# Changing a nanobody against a MarR-type protein

The target is an HTH marR-type domain-containing protein from Actinomycetes.

Target sequence: MDTTEQDRLVDALGQAAFTTMGALTDLAADAGLSLTQLRVLAILRDRRLRIGDLAEYLGLEKSTMTGLVARASTKGLLARVPNADDARAVDVVLTDRGHEVAAALEDAMRRALLPLTEKLPAPDRRRLRELLDRLLR

Starting nanobody, numbered sequentially rather than by an antibody scheme: QVQLVESGGGLVQAGGSLRLSCAASGSTSSIITMGWYRQAPGKERELVAAINTRQGSTYYADSVKGRFTISRDNAKNTVYLQMNSLKPEDTAVYYCAAVDSWDGLGYWGQGTQVTVSS

The predicted pose of the binder on its target:
């Protein structure tokens, strides 16, 4: 692949990302959430994390993450709980309401992105999924 | 500083019920979460249930859903854990826990023993 073709690939990845982000941002806004809050719900579906680890994973300063968690907690979606292994640490979990919202948003995300993926024939969708899995490992 | 005092533990037969109480005292105005952990012998401490003190949203561990209910009395800074349909596997020391938004720290009670006999 020459330099021009690699530049085209990078541009294509960027355009796909912006298109996907646009759809997910609209979905999150309909639910009264920011895109970052939507991502936090997805991360916490099956786990409990320290606030610091969550901030690091998302590339955010701890103070920014603390504010985001506080706002999501005010909406009843998250709870801050003490860490059993480190008394100075606080973990974040989804509340039962947070789990309900996360499940509904997961279903909505599948429906919102389906028109984009249906532009491809089934073999191409499978190949794209395989390639994306390799890129994101 | 926040102090947490548990009560209501004891011995109960399988299928029975207990109600745990946790009273918070001290600088309680900034407590944002109260809840219960438990620790069985030889096991790590497990989060059982939690409640946000302002809007009342709750968390339950899968192992207790449908059997345990957490609730809060705002006027008394007290949370309760109603434990129904108790099983021997629920035998543990139950610890009240809280998070204070002012200092960002967790606080713990001394624990109350719950023993469920078969």
């Amino acid at each position: 692949m020459d330099t021009t073709e690699q530049d085209r690939l990078v541009d294509a990845l960027g355009q796909a990302a912006f298109t996907t982000m646009g759809a997910l941002t609209d979905l999150a806004a309909d639910a009264g959430l920011s895109l970052t809050q939507l991502r936090v719900l997805a991360i916490l579906r099956d786990r409990r994390l320290r606030i610091g680890d969550l901030a690091e994973y998302l590339g955010l300063e701890k103070s920014t993450m603390t504010g985001l968690v506080a706002r999501a907690s005010t909406k009843g979606l998250l709870a801050r709980v003490p860490n059993a292994d480190d008394a100075r640490a606080v973990d974040v979990v989804l509340t039962d309401r947070g789990h309900e919202v996360a499940a509904a948003l997961e279903d909505a995300m599948r429906r919102a992105l389906l028109p984009l993926t249906e532009k491809l024939p089934a073999p191409d969708r499978r190949r794209l999924r395989e390639l994306l899995d390799r890129l994101l490992r | 500083q926040v102090q947490l005092v548990e009560s209501g533990g004891g011995l109960v037969q399988a299928g029975g019920s207990l109600r745990l109480s946790c009273a918070a005292s001290g600088s309680t105005s900034s407590i944002i979460t109260m809840g219960w952990y438990r620790q069985a012998p030889g096991k790590e401490r497990e989060l059982v249930a939690a409640i946000n003190t302002r809007q009342g949203s709750t968390y339950y561990a899968d192992s207790v859903k449908g059997r345990f209910t957490i609730s809060r009395d705002n006027a008394k800074n007290t949370v309760y854990l109603q434990m129904n349909s108790l099983k021997p596997e629920d035998t543990a020391v139950y610890y009240c826990a809280a998070v204070d938004s002012w200092d960002g720290l967790g606080y713990w009670g001394q624990g109350t023993q719950v023993t469920v006999s078969s």

All structures and binding effects here are computed predictions, and experiments might show something different.

1. What happens on changing the binder's Ile32, a CDR1 residue resting against target Arg80, to Trp? The variant is expected to be a much weaker binder than the starting design. No reliable binding position emerges, perhaps because the bulky indole cannot fit where isoleucine did.

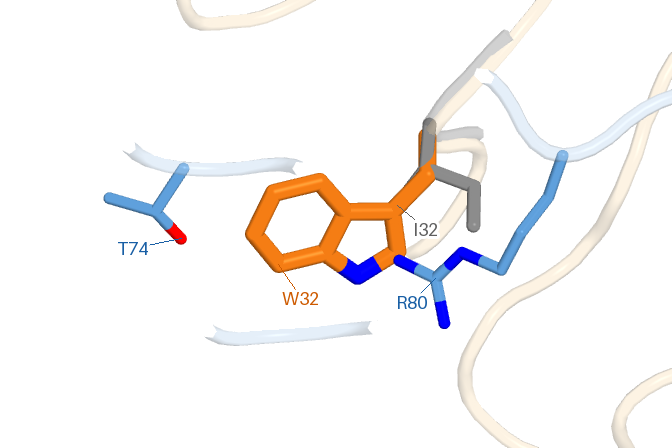
Ile32 to Trp near target Thr74 and Arg80, with the old side chain gray, the new one orange and target residues blue. Throughout, dashed lines are the polar contacts of just the one model drawn; the discussion ignores those that don't recur across predictions.

2. How does the binder fare with Gln55 to Leu, Tyr59 to Phe and Ala98 to Val? In CDR2, Gln55 touches target Gly76 and Tyr59 touches target Val93, while Ala98 in CDR3 grazes target Pro82. This variant greatly underperforms the starting design in silico and cannot be placed with confidence. All three changes add hydrophobic character, but their effects cannot be separated.

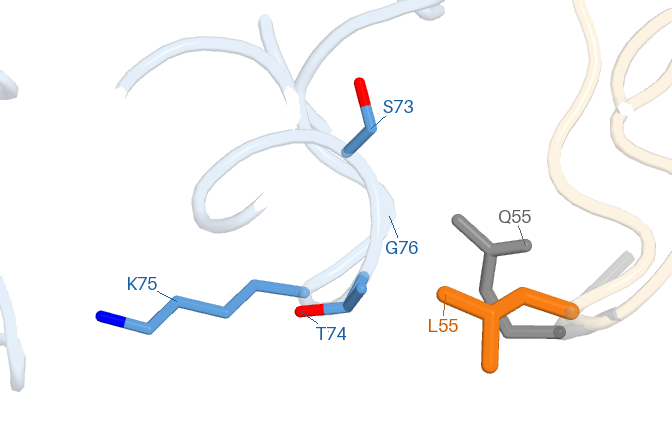
Gln55 to Leu, with target Ser73, Thr74, Lys75 and Gly76.

3. What about changing only Tyr59, whose ring lies on target Val93, to Met? A weaker binder is expected. Methionine reaches target Ala79, Val81, Val93 and Thr95, and binder Gly106 gains a backbone hydrogen bond with target Arg88. However, binder Thr33 and Leu47 lose their packing on target Arg80 and Val81, respectively, and binder Asn52 loses its hydrogen bond to the target's Leu78 backbone. Those losses may outweigh the gains.

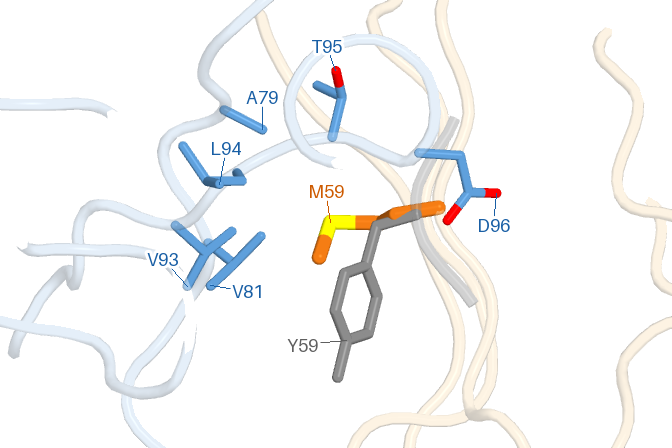
Tyr59 to Met, with target Ala79, Val81, Val93 and Thr95.

4. What follows from combining Ile32 to Thr, Gln55 to Gly and Ala98 to Pro? The original residues meet target Arg80, Gly76 and, faintly, Pro82, in that order. In silico, the combination underperforms the starting design by a wide margin, and its placement is uncertain. Glycine loosens a backbone and proline constrains it, so altered loop shapes could contribute.

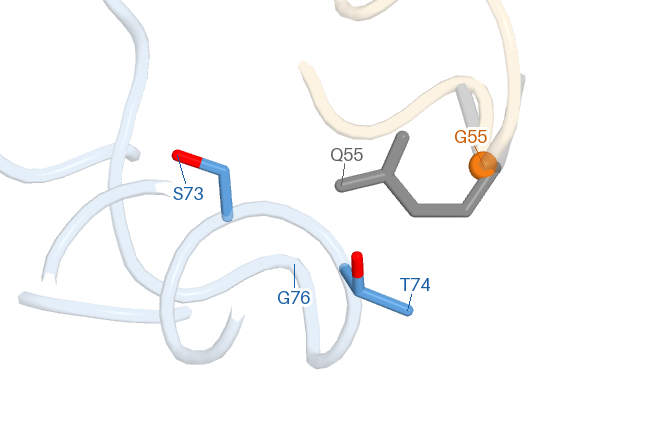
Gln55 to Gly, overlaid on the earlier design's pose, with target Ser73, Thr74 and Gly76.

5. What does Gln55 to Asp do on its own, at the CDR2 contact with target Gly76? The result is expected to be a far weaker binder. It has no dependable docking position. Aspartate is shorter than glutamine and charged, so it may lose the contact or be costly to shield from water.

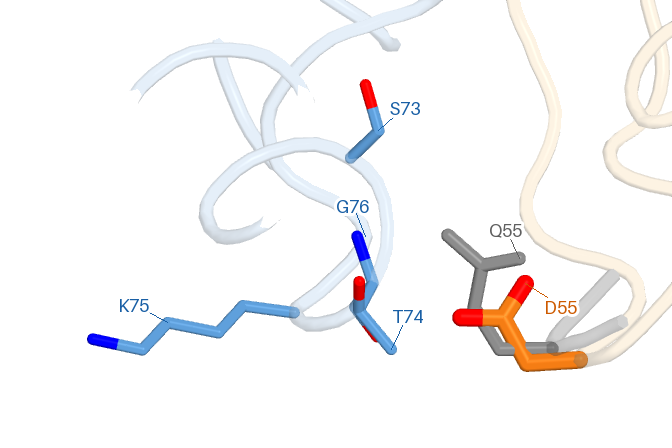
Gln55 to Asp beside target Ser73, Thr74, Lys75 and Gly76.

6. How does Thr33 to Glu turn out, given that this CDR1 threonine lies against target Arg80 and hydrogen-bonds to its backbone? It underperforms heavily in silico, leaving no convincing complex. Although glutamate can pair with arginine, its longer side chain probably cannot reproduce threonine's close hydrogen bond to the backbone.

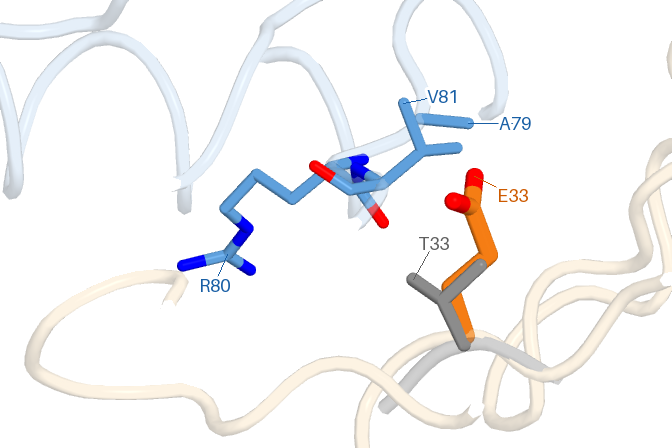
Thr33 to Glu, overlaid on the earlier design's pose, with target Ala79, Arg80 and Val81.

7. What comes of Gly106 to Thr, where CDR3 only brushes target Pro82 and Ala87? This variant is expected to be a much weaker binder, and its contacts cannot be assigned reliably. A branched side chain may crowd the site or disfavor a backbone shape that glycine allows.

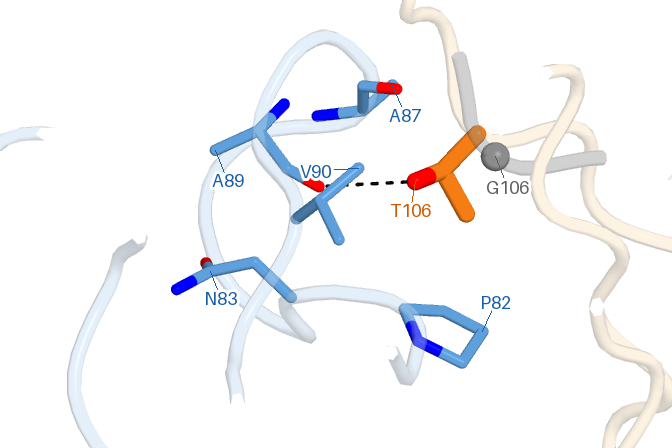
Gly106 to Thr, with target Pro82, Asn83, Ala87, Ala89 and Val90.

8. What if Asn52 to Asp, Gln55 to His and Gly106 to Ser come together? Asn52 in CDR2 hydrogen-bonds to the target's Leu78 backbone and touches its Ala79; Gln55 meets target Gly76, and Gly106 skims target Pro82 and Ala87. The variant underperforms the starting design in silico. With no trustworthy placement, contacts cannot explain which change matters.

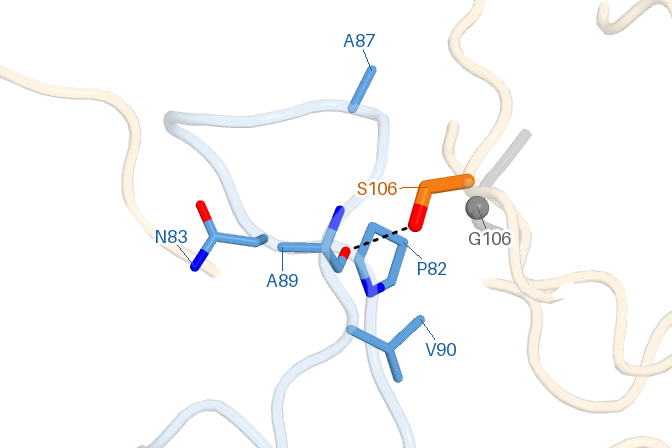
Gly106 to Ser, with target Pro82, Asn83, Ala87, Ala89 and Val90.

9. What is the effect of Tyr107 to Glu, at a CDR3 position that hardly reaches target Pro82? The nanobody is expected to be a weaker binder. Glutamate makes no lasting target contact, although binder Gly106 gains a backbone hydrogen bond with target Ala87. These contacts do not explain the decline.

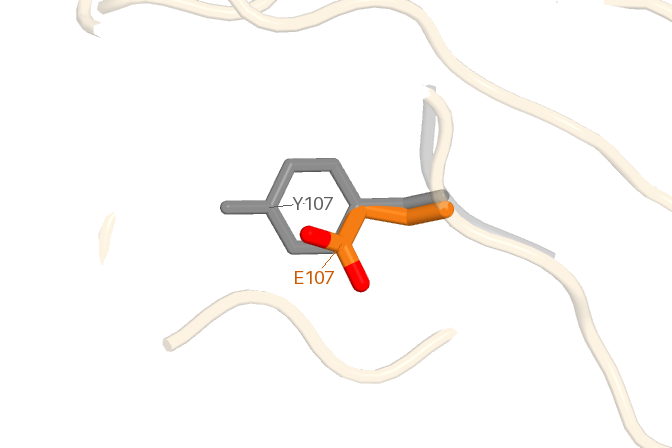
Tyr107 to Glu, with no target residue near enough to be drawn.

10. How do Ser57 to Lys, Val99 to Leu and Gly106 to Ser perform together? Ser57 in CDR2 hydrogen-bonds to the target's Gly76 backbone and touches its Gly76 and Thr95. Val99 in CDR3 sits against target Arg80, Val81, Pro82 and Val90, while Gly106 grazes target Pro82 and Ala87. The trio underperforms the starting design severely in silico. No clear binding arrangement appears, and this variant alone cannot single out a cause.

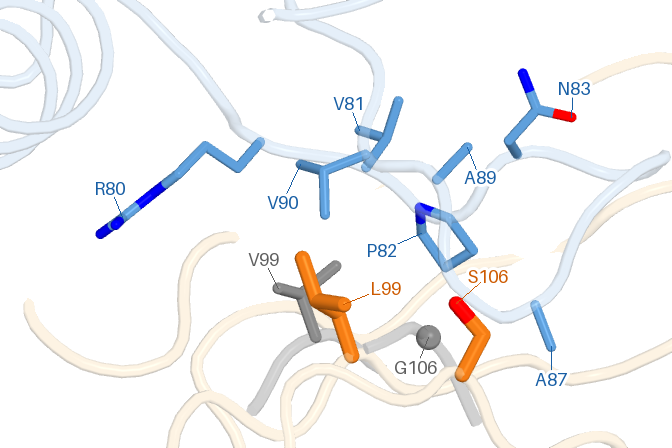
Val99 to Leu and Gly106 to Ser, with target residues including Arg80, Val81, Pro82, Ala87 and Val90.

11. What results from Thr28 to Ile, Gln55 to Gly and Val99 to Gly? Thr28 in CDR1 has no consistent target contact, Gln55 meets target Gly76, and Val99 covers target Arg80, Val81, Pro82 and Val90. A far weaker binder is expected, with no settled position on the target. Removing two contacting side chains plausibly costs packing, though the individual effects are unknown.

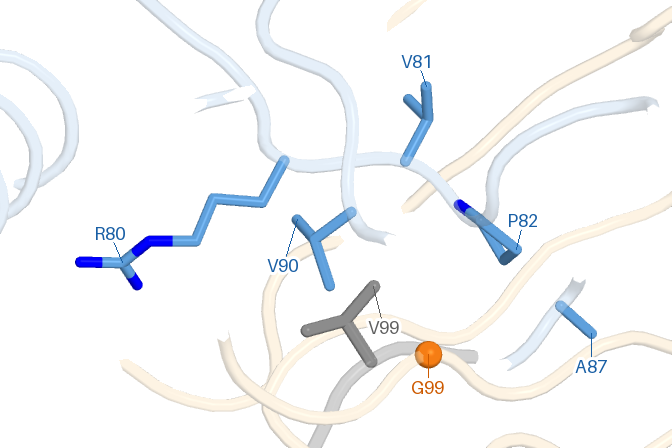
Val99 to Gly, with target Arg80, Val81, Pro82, Ala87 and Val90.

12. What does Val99 to Arg alone do at that same target patch? In silico it underperforms sharply, and no credible complex forms. A long, positively charged side chain probably suits neither the nonpolar surface of target Val81, Pro82 and Val90 nor the like charge of target Arg80.

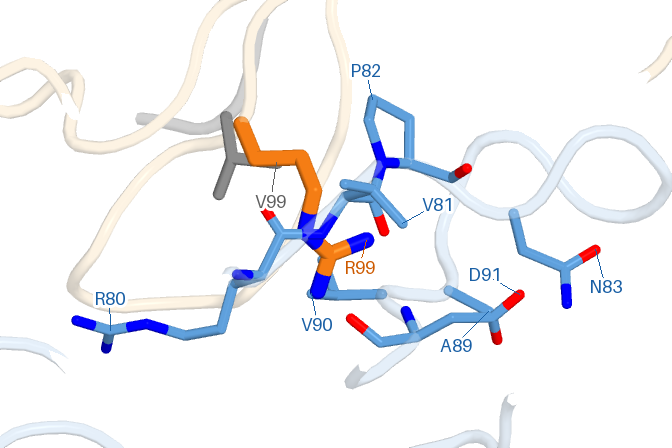
Val99 to Arg, overlaid on the earlier design's pose, with target residues including Arg80, Val81, Pro82 and Val90.

13. How does the binder respond to Ala98 to Ser, at its light contact with target Pro82? It performs about the same in silico, so the starting design remains the best design so far. Serine touches target Pro82 just as lightly, suggesting that the added hydroxyl contributes little.

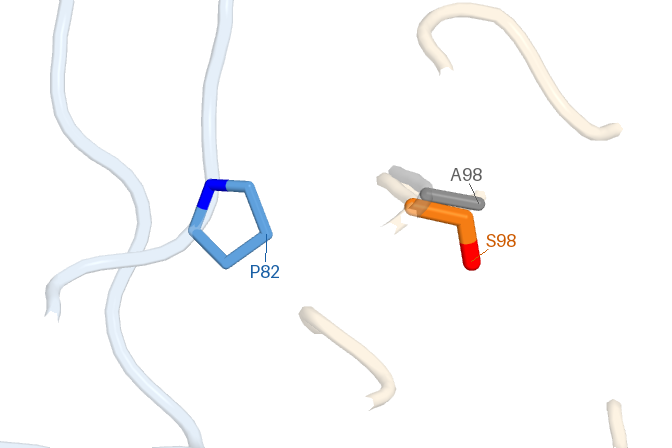
Ala98 to Ser beside target Pro82.

14. What happens with Ile32 to Phe, Thr33 to Asp and Gln55 to Asp? Both CDR1 residues lean on target Arg80, with Thr33 also bonding to its backbone, and Gln55 touches target Gly76. The variant is expected to be a much weaker binder and cannot be positioned reliably. Gln55 to Asp was very damaging alone and could suffice here, leaving the CDR1 effects unresolved.

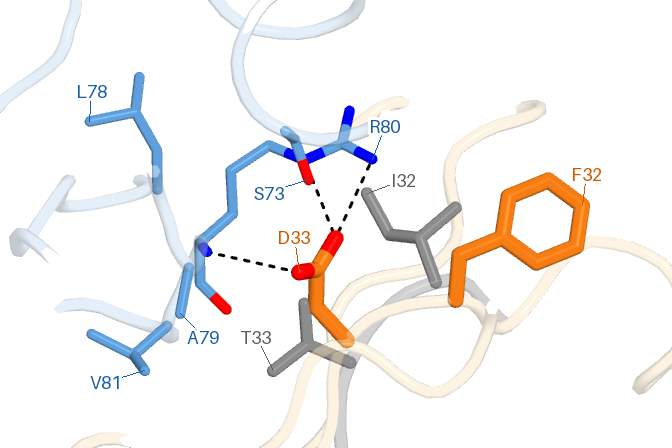
Thr33 to Asp and Ile32 to Phe, with target Ser73, Leu78, Ala79, Arg80 and Val81.

15. What about Val99 to Leu by itself, where valine meets target Arg80, Val81, Pro82 and Val90? This variant outperforms the starting design in silico and becomes the best design so far, carrying Leu99 forward. Leucine touches the same residues, while binder Gly106 gains a backbone hydrogen bond with target Ala87 and binder Ala97 loses its packing on target Pro82. A slightly larger nonpolar side chain may fill the patch better. The loss in variant 10 therefore probably involves its other changes.

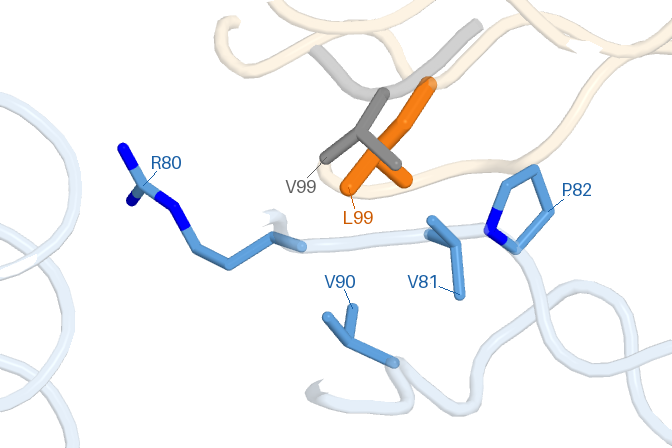
Val99 to Leu, with target Arg80, Val81, Pro82 and Val90.

16. Where do Ala50 to Lys, Leu99 to Asn and Leu105 to Lys take this design? Ala50 in CDR2 grazes target Val81, Leu99 covers the patch just described, and Leu105 in CDR3 rests on target Arg88. Against the best design so far, a much weaker binder is expected. Its placement is unresolved. Lost nonpolar packing and positive charge near target Arg88 could both contribute.

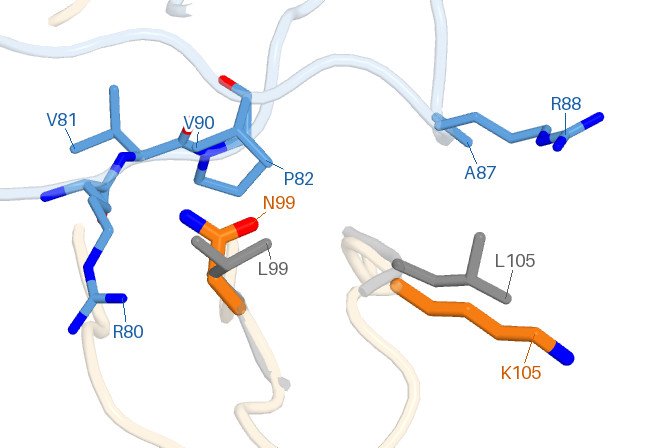
Leu99 to Asn and Leu105 to Lys, overlaid on the earlier design's pose, with target Arg80, Val81, Pro82, Ala87, Arg88 and Val90.

17. What do Ser57 to Asn, Thr58 to Lys and Leu105 to Tyr do together? Ser57 bonds to the target's Gly76 backbone and touches its Gly76 and Thr95, Thr58 in CDR2 shares a backbone hydrogen bond with target Asp96, and Leu105 lies on target Arg88. The variant is expected to be a stronger binder than the best design so far, and all three changes are kept. Those contacts persist, and Lys58 adds a hydrogen bond from its backbone to target Asp96, while framework Tyr37 loses its packing on target Ala84. Tyrosine's ring may suit the flat charged group of arginine, and lysine may complement the nearby aspartate, but no single change can be credited.

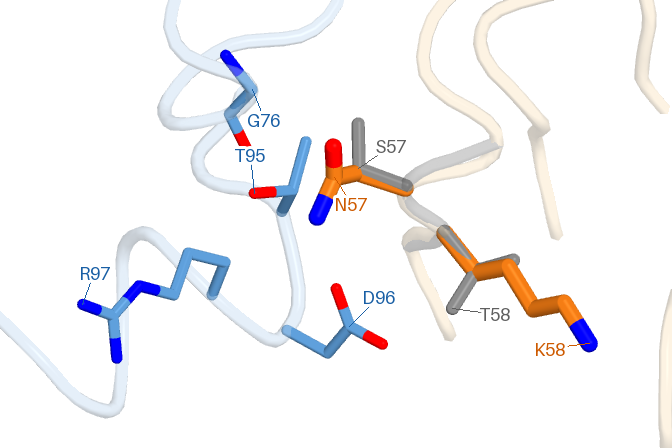
Ser57 to Asn and Thr58 to Lys, with target Gly76, Thr95, Asp96 and Arg97.

The best design overall combines Ser57 to Asn, Thr58 to Lys, Val99 to Leu and Leu105 to Tyr. It is expected to be a much stronger binder than the starting design, with moderate confidence in the predicted interface.

Final sequence: QVQLVESGGGLVQAGGSLRLSCAASGSTSSIITMGWYRQAPGKERELVAAINTRQGNKYYADSVKGRFTISRDNAKNTVYLQMNSLKPEDTAVYYCAALDSWDGYGYWGQGTQVTVSS

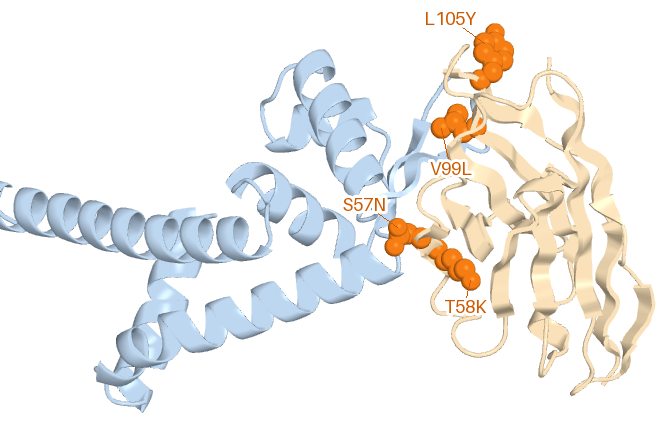
The final complex, with the target pale blue, the binder pale orange and side chains that differ from the start as orange spheres.

The predictions favor a binder that covers the target strand around Arg80, Val81 and Pro82. Binder position 99 does best with a medium-sized nonpolar side chain, leucine ahead of valine. Around it, binder Ile32 rests on target Arg80, Leu47 and Tyr59 on target Val93, and Tyr37, Ala97 and Trp108 on target Pro82. At binder position 59, tyrosine is favored over methionine.

They also favor keeping neutral polar side chains that bond to the target's backbone: binder Thr33, Tyr37, Asn52 and Asn57 reach target Arg80, Pro82, Leu78 and Gly76, respectively. The backbones of binder Lys58 and Gly106 bond to target Asp96 and Ala87, and binder Tyr105 lies on target Arg88. Asn57, Lys58 and Tyr105 are supported only as a set.

In the binder, the predictions argue against tryptophan at 32, threonine at 106, arginine at 99, aspartate at 55, and glutamate at 33 or 107.